# Antibody edits against a Methanopyrus zinc-ribbon protein

Target sequence: MTEAGRIERADYAVCSACGGPIAPGERAVSHPCPKCGEVVITRCQKCRRLGNRYQCPNCGFIGP

Starting antibody Fv, heavy and light chains: VH: QVQLVESGGGVVQPGRSLRLSCAASGFTFSDHQMHWVRQAPGKGLEWVALITYDGRDKYYSDSVKGRFTISRDNSKNTLYLQLKSLRPDDTAVYYCVGLLYDDDDEYEDHWGQGTLVTVSS VL: DIQMTQSPSSLSASIGDRVTITCRASRHIDDYVNWYQHKPGRAPKLLIYETDLLAAGVPSRFSGSGSGTDFTFTISSLQPEDFATYYCQQDVYWYLAFGGGTKVDIK

Computed backbone of the complex, before any changes:
């Protein structure tokens, strides 16, 4: 189980919703999938603002 | 300057319906997901509903699911909440809430002034 | 669903006192806790975001700390305008979860 958290410098994570890279210092969030808890969902600042949907690659859950 | 102004609240009998509106200005409304949050008298803040920027996806708290409908009209910069089958415990001030992030590292959120819904005989 | 447990539910304090309010999340949310001030008849006002960052125009007597599941909000020297109800809130997930609130009254 991964934990929700702030994305730190030097991460090369990509947004689970748009697939774009997470910029250094960007106010992205990450959290475990709300349904399965097995993978980390990351949402960039823009996708958080828009409410863009993502799909969990493990269980297929669609959120925000 | 960002403004959110709710309207449509009032006194209604149980079982009746009401539609709340939230007029938005000062930002590009169609680029933002929007929330409704309410506060019953003497109680804390309770999240009610969320709608995505384009209106495609809608999410509700368990307390209102099946009775309330959130919607938006991006051409009018307006958010709506249709309240059906109202109960006395739906009595609350209803707030329109926008979480506004921009590229300049500013975190802002904006709340309207609220509109009061009273459900009583 | 994430529950935010806020303590105490109320407190009485004098002007100049240090006030401390705690909030516990039912799951790890790391540092994504916001703190709001709410006065009757007004909209809630954001004071602290991401656990410890001051919102624009907020006086430095307000501060926050914590991580994971345990978070603290502090007013270092209580002022007359600070008598209000305070809420912790998480926004990591799609919904907003608020603590039950802490009413700060004049002693």
């Amino acid at each position: 189980m991964t934990e929700a958290g702030r994305i730190e410098r030097a991460d090369y994570a990509v947004c689970s919703a748009c697939g774009g890279p997470i910029a250094p210092g960007e106010r992205a969030v990450s959290h475990p999938c709300p349904k399965c808890g097995e993978v980390v969902i990351t949402r960039c600042q823009k996708c958080r603002r828009l409410g863009n949907r993502y799909q969990c690659p493990n269980c297929g859950f669609i959120g925000p | 300057q960002v403004q959110l102004v709710e309207s449509g609240g009032g006194v209604v009998q149980p079982g009746r319906s009401l539609r709340l509106s939230c007029a938005a200005s000062g930002f590009t409304f169609s680029d933002h997901q929007m929330h409704w949050v309410r506060q019953a008298p003497g109680k804390g803040l309770e999240w009610v509903a969320l709608i995505t920027y384009d209106g495609r996806d809608k999410y509700y708290s368990d307390s209102v699911k099946g009775r309330f409908t959130i919607s938006r009209d991006n051409s009018k910069n307006t958010l709506y909440l249709q309240l059906k089958s109202l109960r006395p415990d739906d009595t609350a001030v209803y707030y329109c809430v926008g979480l506004l992030y921009d590229d300049d590292d500013e975190y802002e959120d904006h709340w309207g002034q609220g509109t009061l819904v009273t459900v009583s005989s | 669903d994430i529950q935010m447990t806020q303590s105490p539910s109320s407190l009485s304090a004098s002007i100049g006192d240090r006030v401390t309010i705690t909030c516990r999340a039912s799951r790890h949310i790391d540092d994504y806790v916001n703190w709001y001030q709410h006065k009757p008849g007004r909209a809630p006002k954001l004071l602290i975001y991401e656990t410890d960052l001051l919102a624009a125009g907020v006086p430095s007597r307000f501060s926050g700390s914590g991580s994971g599941t345990d978070f603290t909000f502090t007013i270092s020297s209580l002022q007359p305008e600070d008598f209000a109800t305070y809420y912790c809130q998480q926004d990591v997930y799609w919904y907003l979860a608020f603590g039950g609130g802490t009413k700060v009254d004049i002693k």

The target is a predicted zinc-ribbon RNA-binding protein from Methanopyrus. Residues are numbered sequentially along each chain, and antibody residues are marked heavy or light. All structures and binding outcomes here were computed, not measured.

The site was rich in arginine. The starting heavy chain covered the target's helical Q45, R48, R49 and L50 and the loop residues G51 and R53. The light chain met the target's R6, R27 and P34 and the strand residues V29, H31 and R43. Both chains touched the target's P64.

## 1. Heavy L100D

Heavy L100, in CDR-H3, had no stable contact with the target. The edit scored above the starting design and became the running best. The aspartate only grazed the target's R49, while heavy D102 gained a salt bridge to that arginine and heavy Y101 lost its hydrogen bond to the target's R48. Added negative charge probably suited this basic patch.

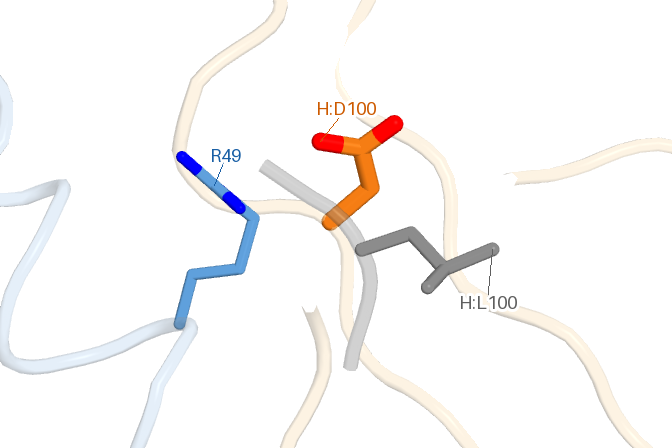
Heavy L100D beside the target's R49, with the old side chain gray, the new one orange and target residues blue. Only one of the repeated predictions is pictured each time, with dashes for its possible hydrogen bonds; the text goes by what most predictions agree on, which may be fewer bonds.

## 2. Heavy Y107N

Heavy Y107, in CDR-H3, just brushed the target's R27. With asparagine, the design scored level with the running best and was not kept. The position lost touch with the target, light Y49 packed on the target's R27, and light Y32 lost its hydrogen bond to the target's A28 backbone. The tyrosine seemed to contribute little.

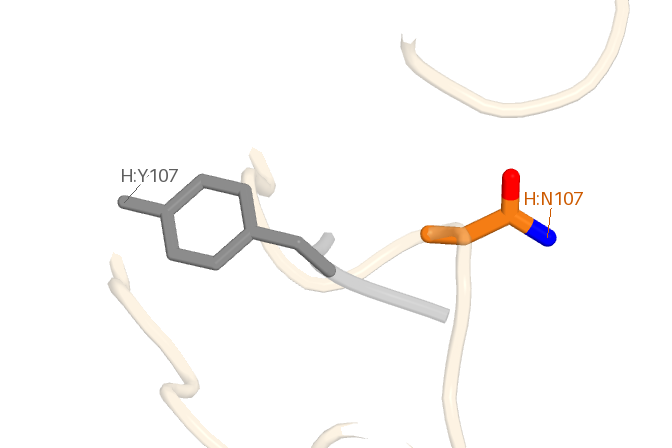
Heavy Y107N, with the old binder laid onto the new pose and no target residue near enough to draw.

## 3. Heavy Q33K and Y101F

Heavy Q33, in CDR-H1, hydrogen-bonded to the backbone of the target's R48 and R49 and lay against G51. Heavy Y101, in CDR-H3, packed on the target's Q45, R48 and R49. The pair scored above the running best, and both edits were carried forward.

Lysine preserved the glutamine's contacts, whereas phenylalanine made no lasting ones. Heavy D100 now salt-bridged the target's R48 and packed on R49, though heavy D102 lost its bridge to R49. The aspartate's closer engagement may explain the gain, but neither edit can be credited alone.

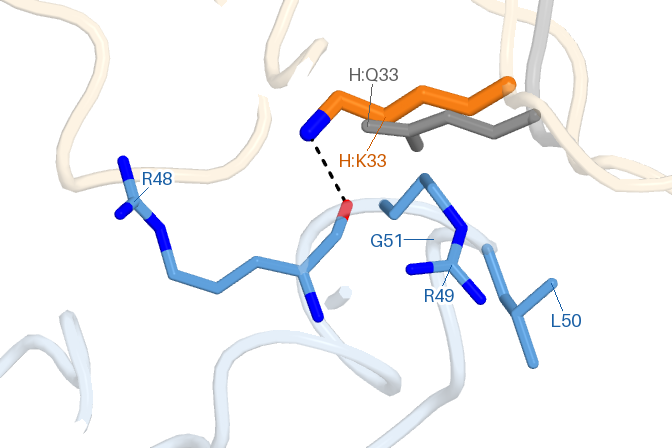
Heavy Q33K with the target's R48, R49, L50 and G51.

## 4. Heavy Y53D and light Y49R

Heavy Y53, in CDR-H2, packed on the target's L50 and shared a backbone hydrogen bond with it. Light Y49, a framework residue, rested on the target's R27. Together the edits scored far below the running best and were dropped. No reliable pose emerged. A charge beside leucine and an arginine facing another arginine were both plausible causes.

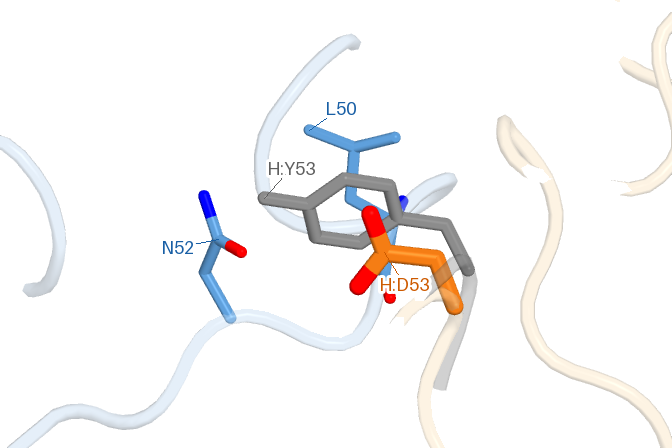
Heavy Y53D with the target's L50 and N52.

## 5. Light I29V

Light I29, in CDR-L1, made no regular target contact. Valine scored about even with the running best, which stood. The shorter side chain also stayed off the target, and a new backbone hydrogen bond between light W94 and the target's P64 brought no evident benefit.

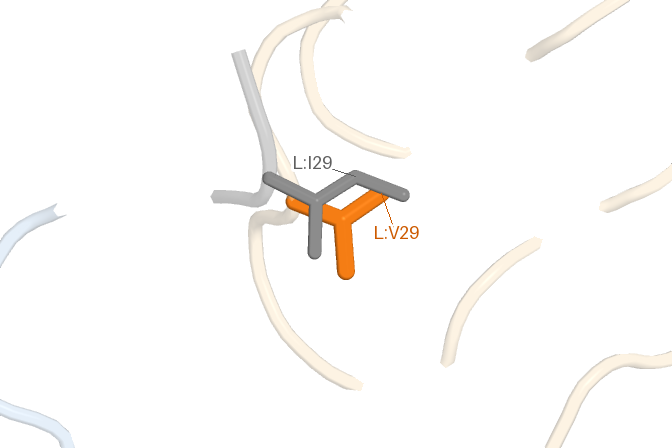
Light I29V, with no target residue close enough to draw.

## 6. Light D31E

Light D31, in CDR-L1, packed against the target's R6. The edit scored on a par with the running best and was set aside. Glutamate only skimmed the target's G5, and light H28 lost contact with the target's I7, suggesting that this edge of the interface mattered little.

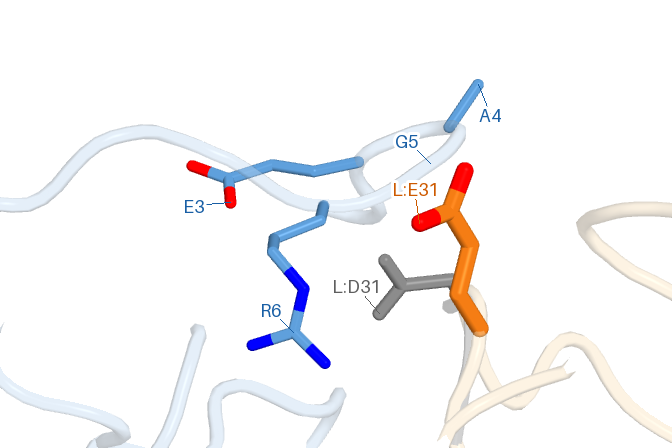
Light D31E with the target's E3, A4, G5 and R6.

## 7. Heavy T52L and light W94L

Heavy T52, in CDR-H2, sat against the target's G51, and light W94, in CDR-L3, covered the target's P34, F61 and P64. The double edit scored far below the running best and was discarded. The complex could not be placed with confidence. Leucine may have crowded the glycine, or poorly replaced a flat ring against proline.

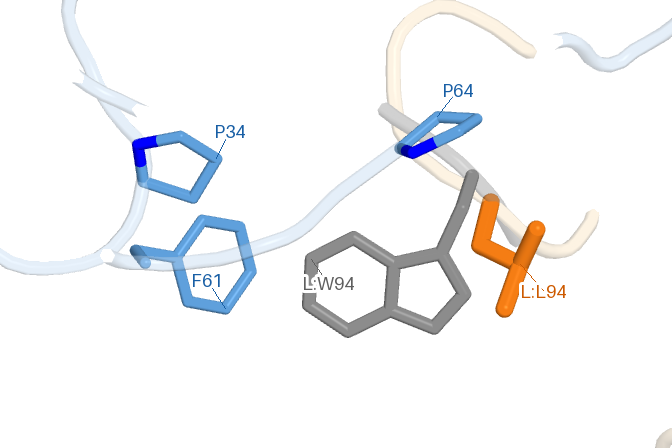
Light W94L with the target's P34, F61 and P64.

## 8. Heavy Y53N

This step changed only heavy Y53, the ring lying on the target's L50. Asparagine scored below the running best and was not adopted. It still touched the leucine and kept the backbone hydrogen bond, but packing on the target's R53, R6 and I7 was lost elsewhere. A small polar amide probably covered the leucine less well than a ring.

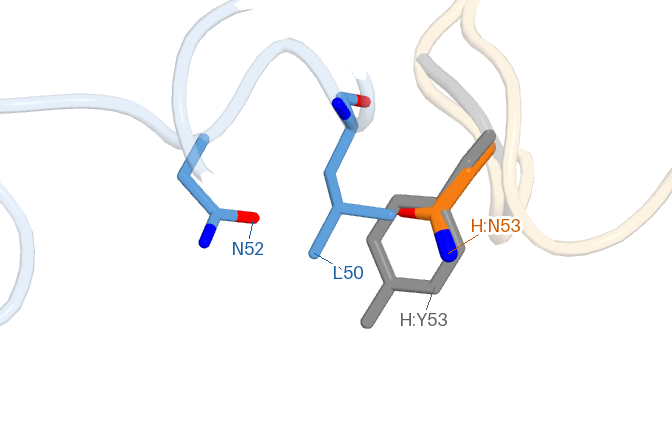
Heavy Y53N with the target's L50 and N52.

## 9. Heavy Y53W and light Y93S

Heavy Y53 lay on the target's L50, while light Y93, in CDR-L3, packed on the target's H31 and P34. The combination scored level with the running best and was not retained. In a shifted pose, tryptophan held both contacts with the leucine and added a hydrogen bond to the target's N52. Serine kept only the contact with P34. Gains and losses may have cancelled.

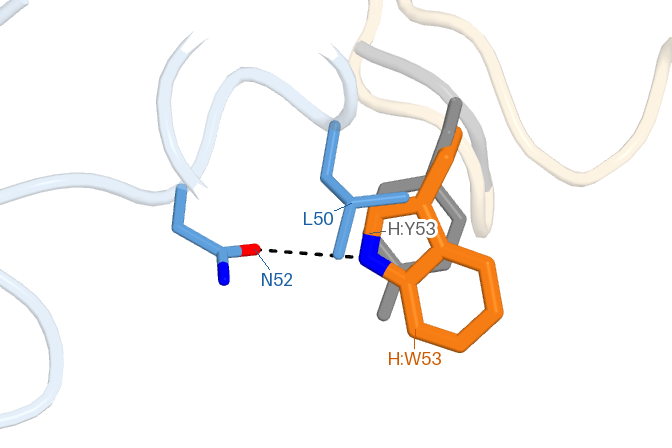
Heavy Y53W with the target's L50 and N52.

## 10. Heavy D57P and D100V

Heavy D57, in CDR-H2, salt-bridged the target's R53. Heavy D100 did the same with the target's R48 and also packed on R49. This design scored far below the running best, which stayed in place.

The pose moved. Proline still touched the target's R53, but valine had no stable contact, and both bridges disappeared, as did one from heavy D102 to the target's R27. Removing two acids from a basic site was the likely cost, though their shares could not be separated.

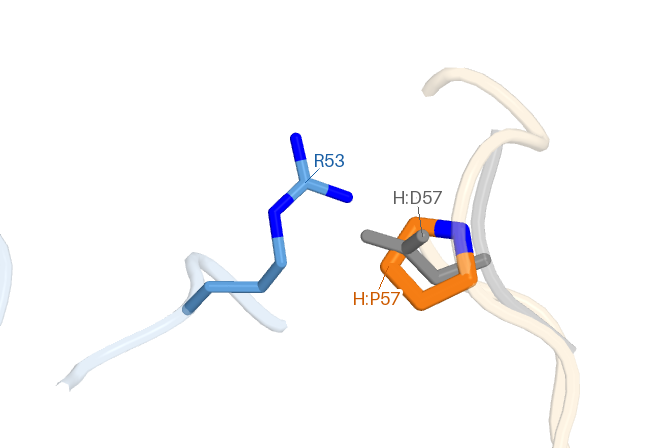
Heavy D57P with the target's R53.

## 11. Heavy D102G and light V92A

Heavy D102, in CDR-H3, salt-bridged the target's R27 and packed on Q45. Light V92, in CDR-L3, touched the target's H31 and hydrogen-bonded through its backbone to R43. The pair scored below the running best and was dropped.

Glycine made backbone hydrogen bonds to the target's Q45 and R49, and alanine kept the bond to R43. These apparently did not make up for losing the salt bridge and the histidine packing together.

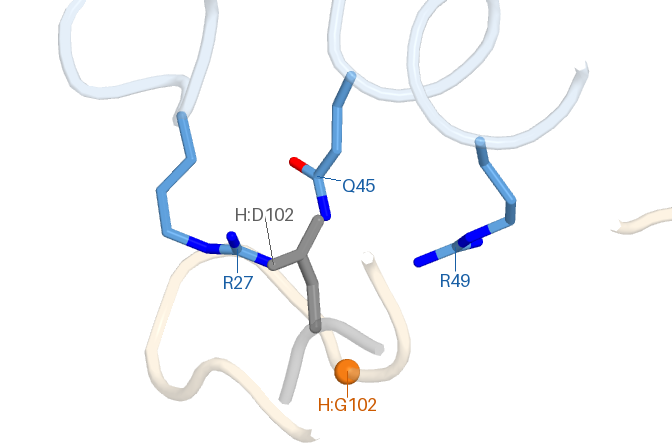
Heavy D102G with the target's R27, Q45 and R49.

## 12. Heavy Y53F

This edit removed the hydroxyl from heavy Y53, which packed on the target's L50. It scored even with the running best, so tyrosine stayed. Phenylalanine reproduced both the packing and the backbone hydrogen bond, suggesting that the hydroxyl was dispensable.

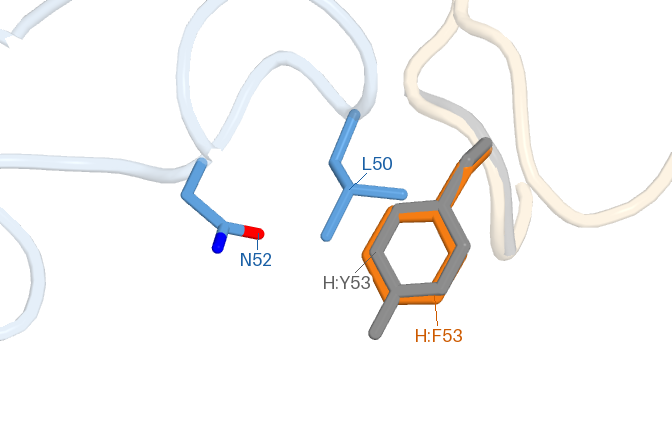
Heavy Y53F with the target's L50 and N52.

## 13. Heavy K33R

Heavy K33 bonded to the backbone of the target's R48 and R49 and touched G51. Arginine scored about the same as the running best and was not taken up. It kept those contacts while bringing its charge close to the target's R48, evidently at little net cost.

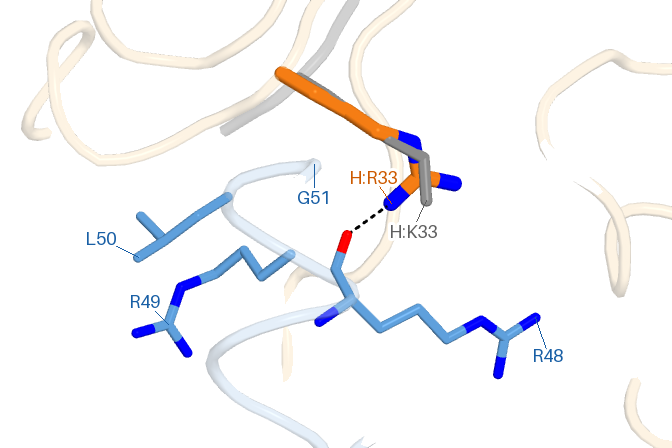
Heavy K33R with the target's R48, R49, L50 and G51.

## 14. Light W94F and Y95P

Light W94 spanned the target's P34, F61 and P64, while its neighbor, light Y95, had no persistent contact. Scoring above the running best, the pair was carried forward.

Phenylalanine touched only the target's P64, and proline stayed off the target. Heavy K33 gained packing on the target's R49 as heavy D100 lost it, and light E50 lost a salt bridge to the target's R27. These contacts did not explain the gain. Proline may have stiffened CDR-L3, but it was not tested alone.

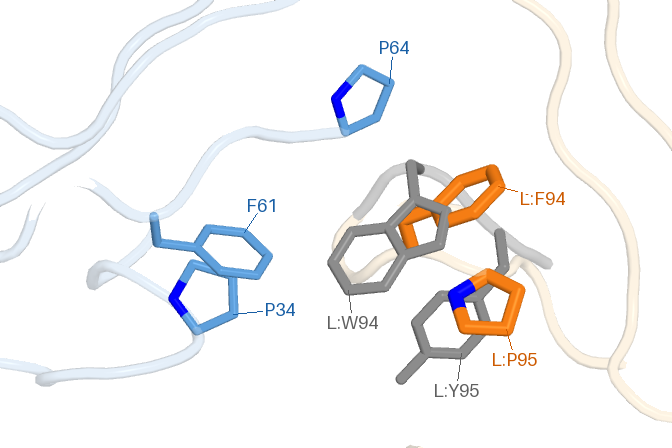
Light W94F and Y95P with the target's P34, F61 and P64.

## 15. Light D91N

Light D91, in CDR-L3, by now only grazed the target's R43. The neutral amide scored level with the running best and was not kept. It made no regular contact, and heavy K33 stopped packing on the target's R48. An acid without a firm partner appeared expendable.

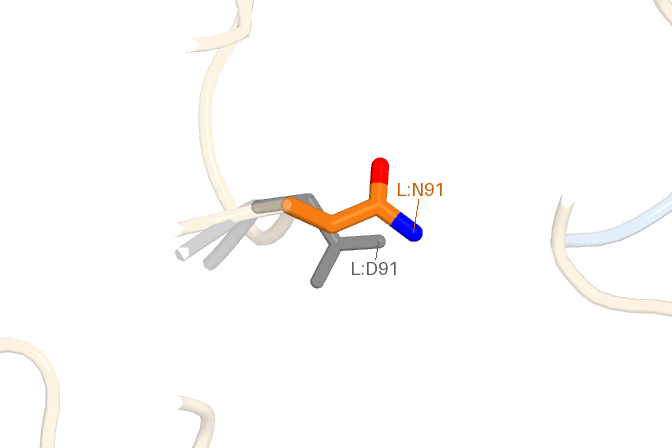
Light D91N, with no target residue close enough to draw.

## 16. Heavy Y53L

Heavy Y53 still held its packing and backbone hydrogen bond with the target's L50. Leucine scored far below the running best and was rejected. No dependable pose was found. Since phenylalanine had been tolerated, the position probably needed a flat aromatic face, with hydrophobicity alone falling short.

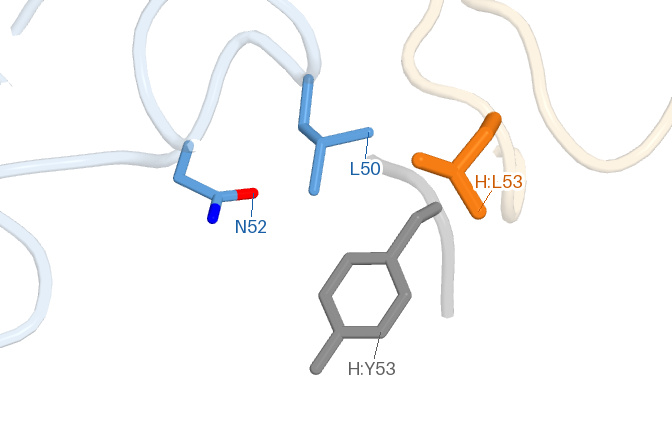
Heavy Y53L with the target's L50 and N52.

## 17. Heavy K33L and T52S

Heavy K33 hydrogen-bonded to the backbone of the target's R48 and R49 and packed on both, as well as on G51. Heavy T52 also met that glycine. The edits scored far below the running best, and neither was kept.

Leucine retained the backbone bond to the target's R49 and the contact with G51, but lost the bond to R48 that glutamine, lysine and arginine had all made. Serine only brushed the target's L50 and G51. Either loss could have loosened this region.

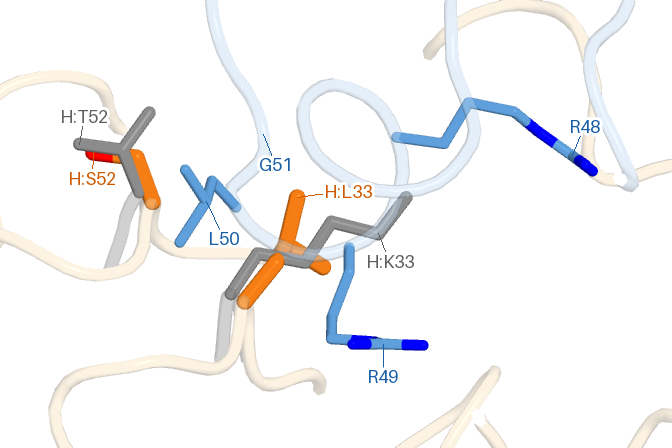
Heavy K33L and T52S with the target's R48, R49, L50 and G51.

## 18. Light L53N

Light L53, in CDR-L2, had no consistent target contact. Asparagine scored above the running best and replaced it. The new residue made no lasting contact either, although heavy D100 regained its packing on the target's R49. The contacts offered no direct explanation.

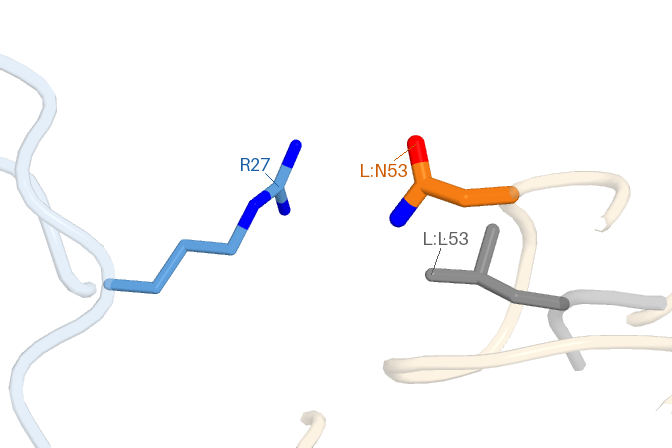
Light L53N with the target's R27.

## The final design

The overall best came from step 18 and carried heavy Q33K, L100D and Y101F with light L53N, W94F and Y95P. It scored far above the start, and its predicted interface was moderately confident.

Final sequences: VH: QVQLVESGGGVVQPGRSLRLSCAASGFTFSDHKMHWVRQAPGKGLEWVALITYDGRDKYYSDSVKGRFTISRDNSKNTLYLQLKSLRPDDTAVYYCVGLDFDDDDEYEDHWGQGTLVTVSS VL: DIQMTQSPSSLSASIGDRVTITCRASRHIDDYVNWYQHKPGRAPKLLIYETDNLAAGVPSRFSGSGSGTDFTFTISSLQPEDFATYYCQQDVYFPLAFGGGTKVDIK

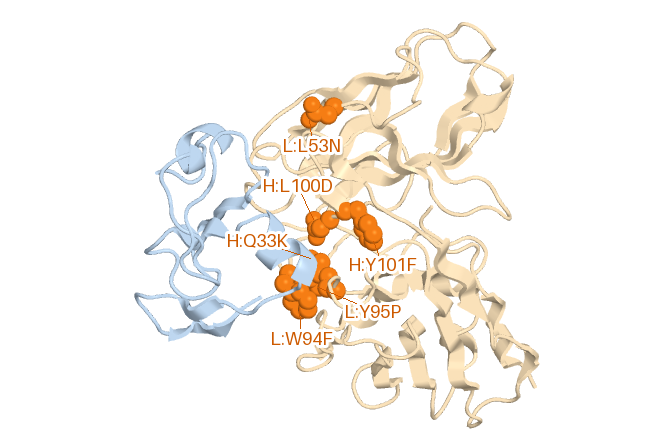
The final complex, with the target pale blue, the binder pale orange and side chains that differ from the start as orange spheres.

## What this target wants from a binder

The predictions favored acids paired with the target's arginines: heavy D57 with R53, heavy D100 with R48, and heavy D102 and light E50 with R27. Between these, they favored a close fit along the target's R48 to G51. That meant a long hydrogen-bond donor at heavy 33, an aromatic ring at heavy 53 and, less certainly, threonine at heavy 52.

On the light chain, the best model placed Y49 on the target's R27, V92 and Y93 on its H31, and F94, followed by proline, on its P64. Asparagine was preferred to leucine at light 53, for unclear reasons. Light 29, 31 and 91 and heavy 107 tolerated the edits tried.

The clearest thing to avoid was a non-aromatic residue at heavy 53. The predictions also disfavored removing salt-bridging acids, placing leucine at heavy 33, heavy 52 or light 94, and putting arginine at light 49, although each of those warnings came only from paired edits.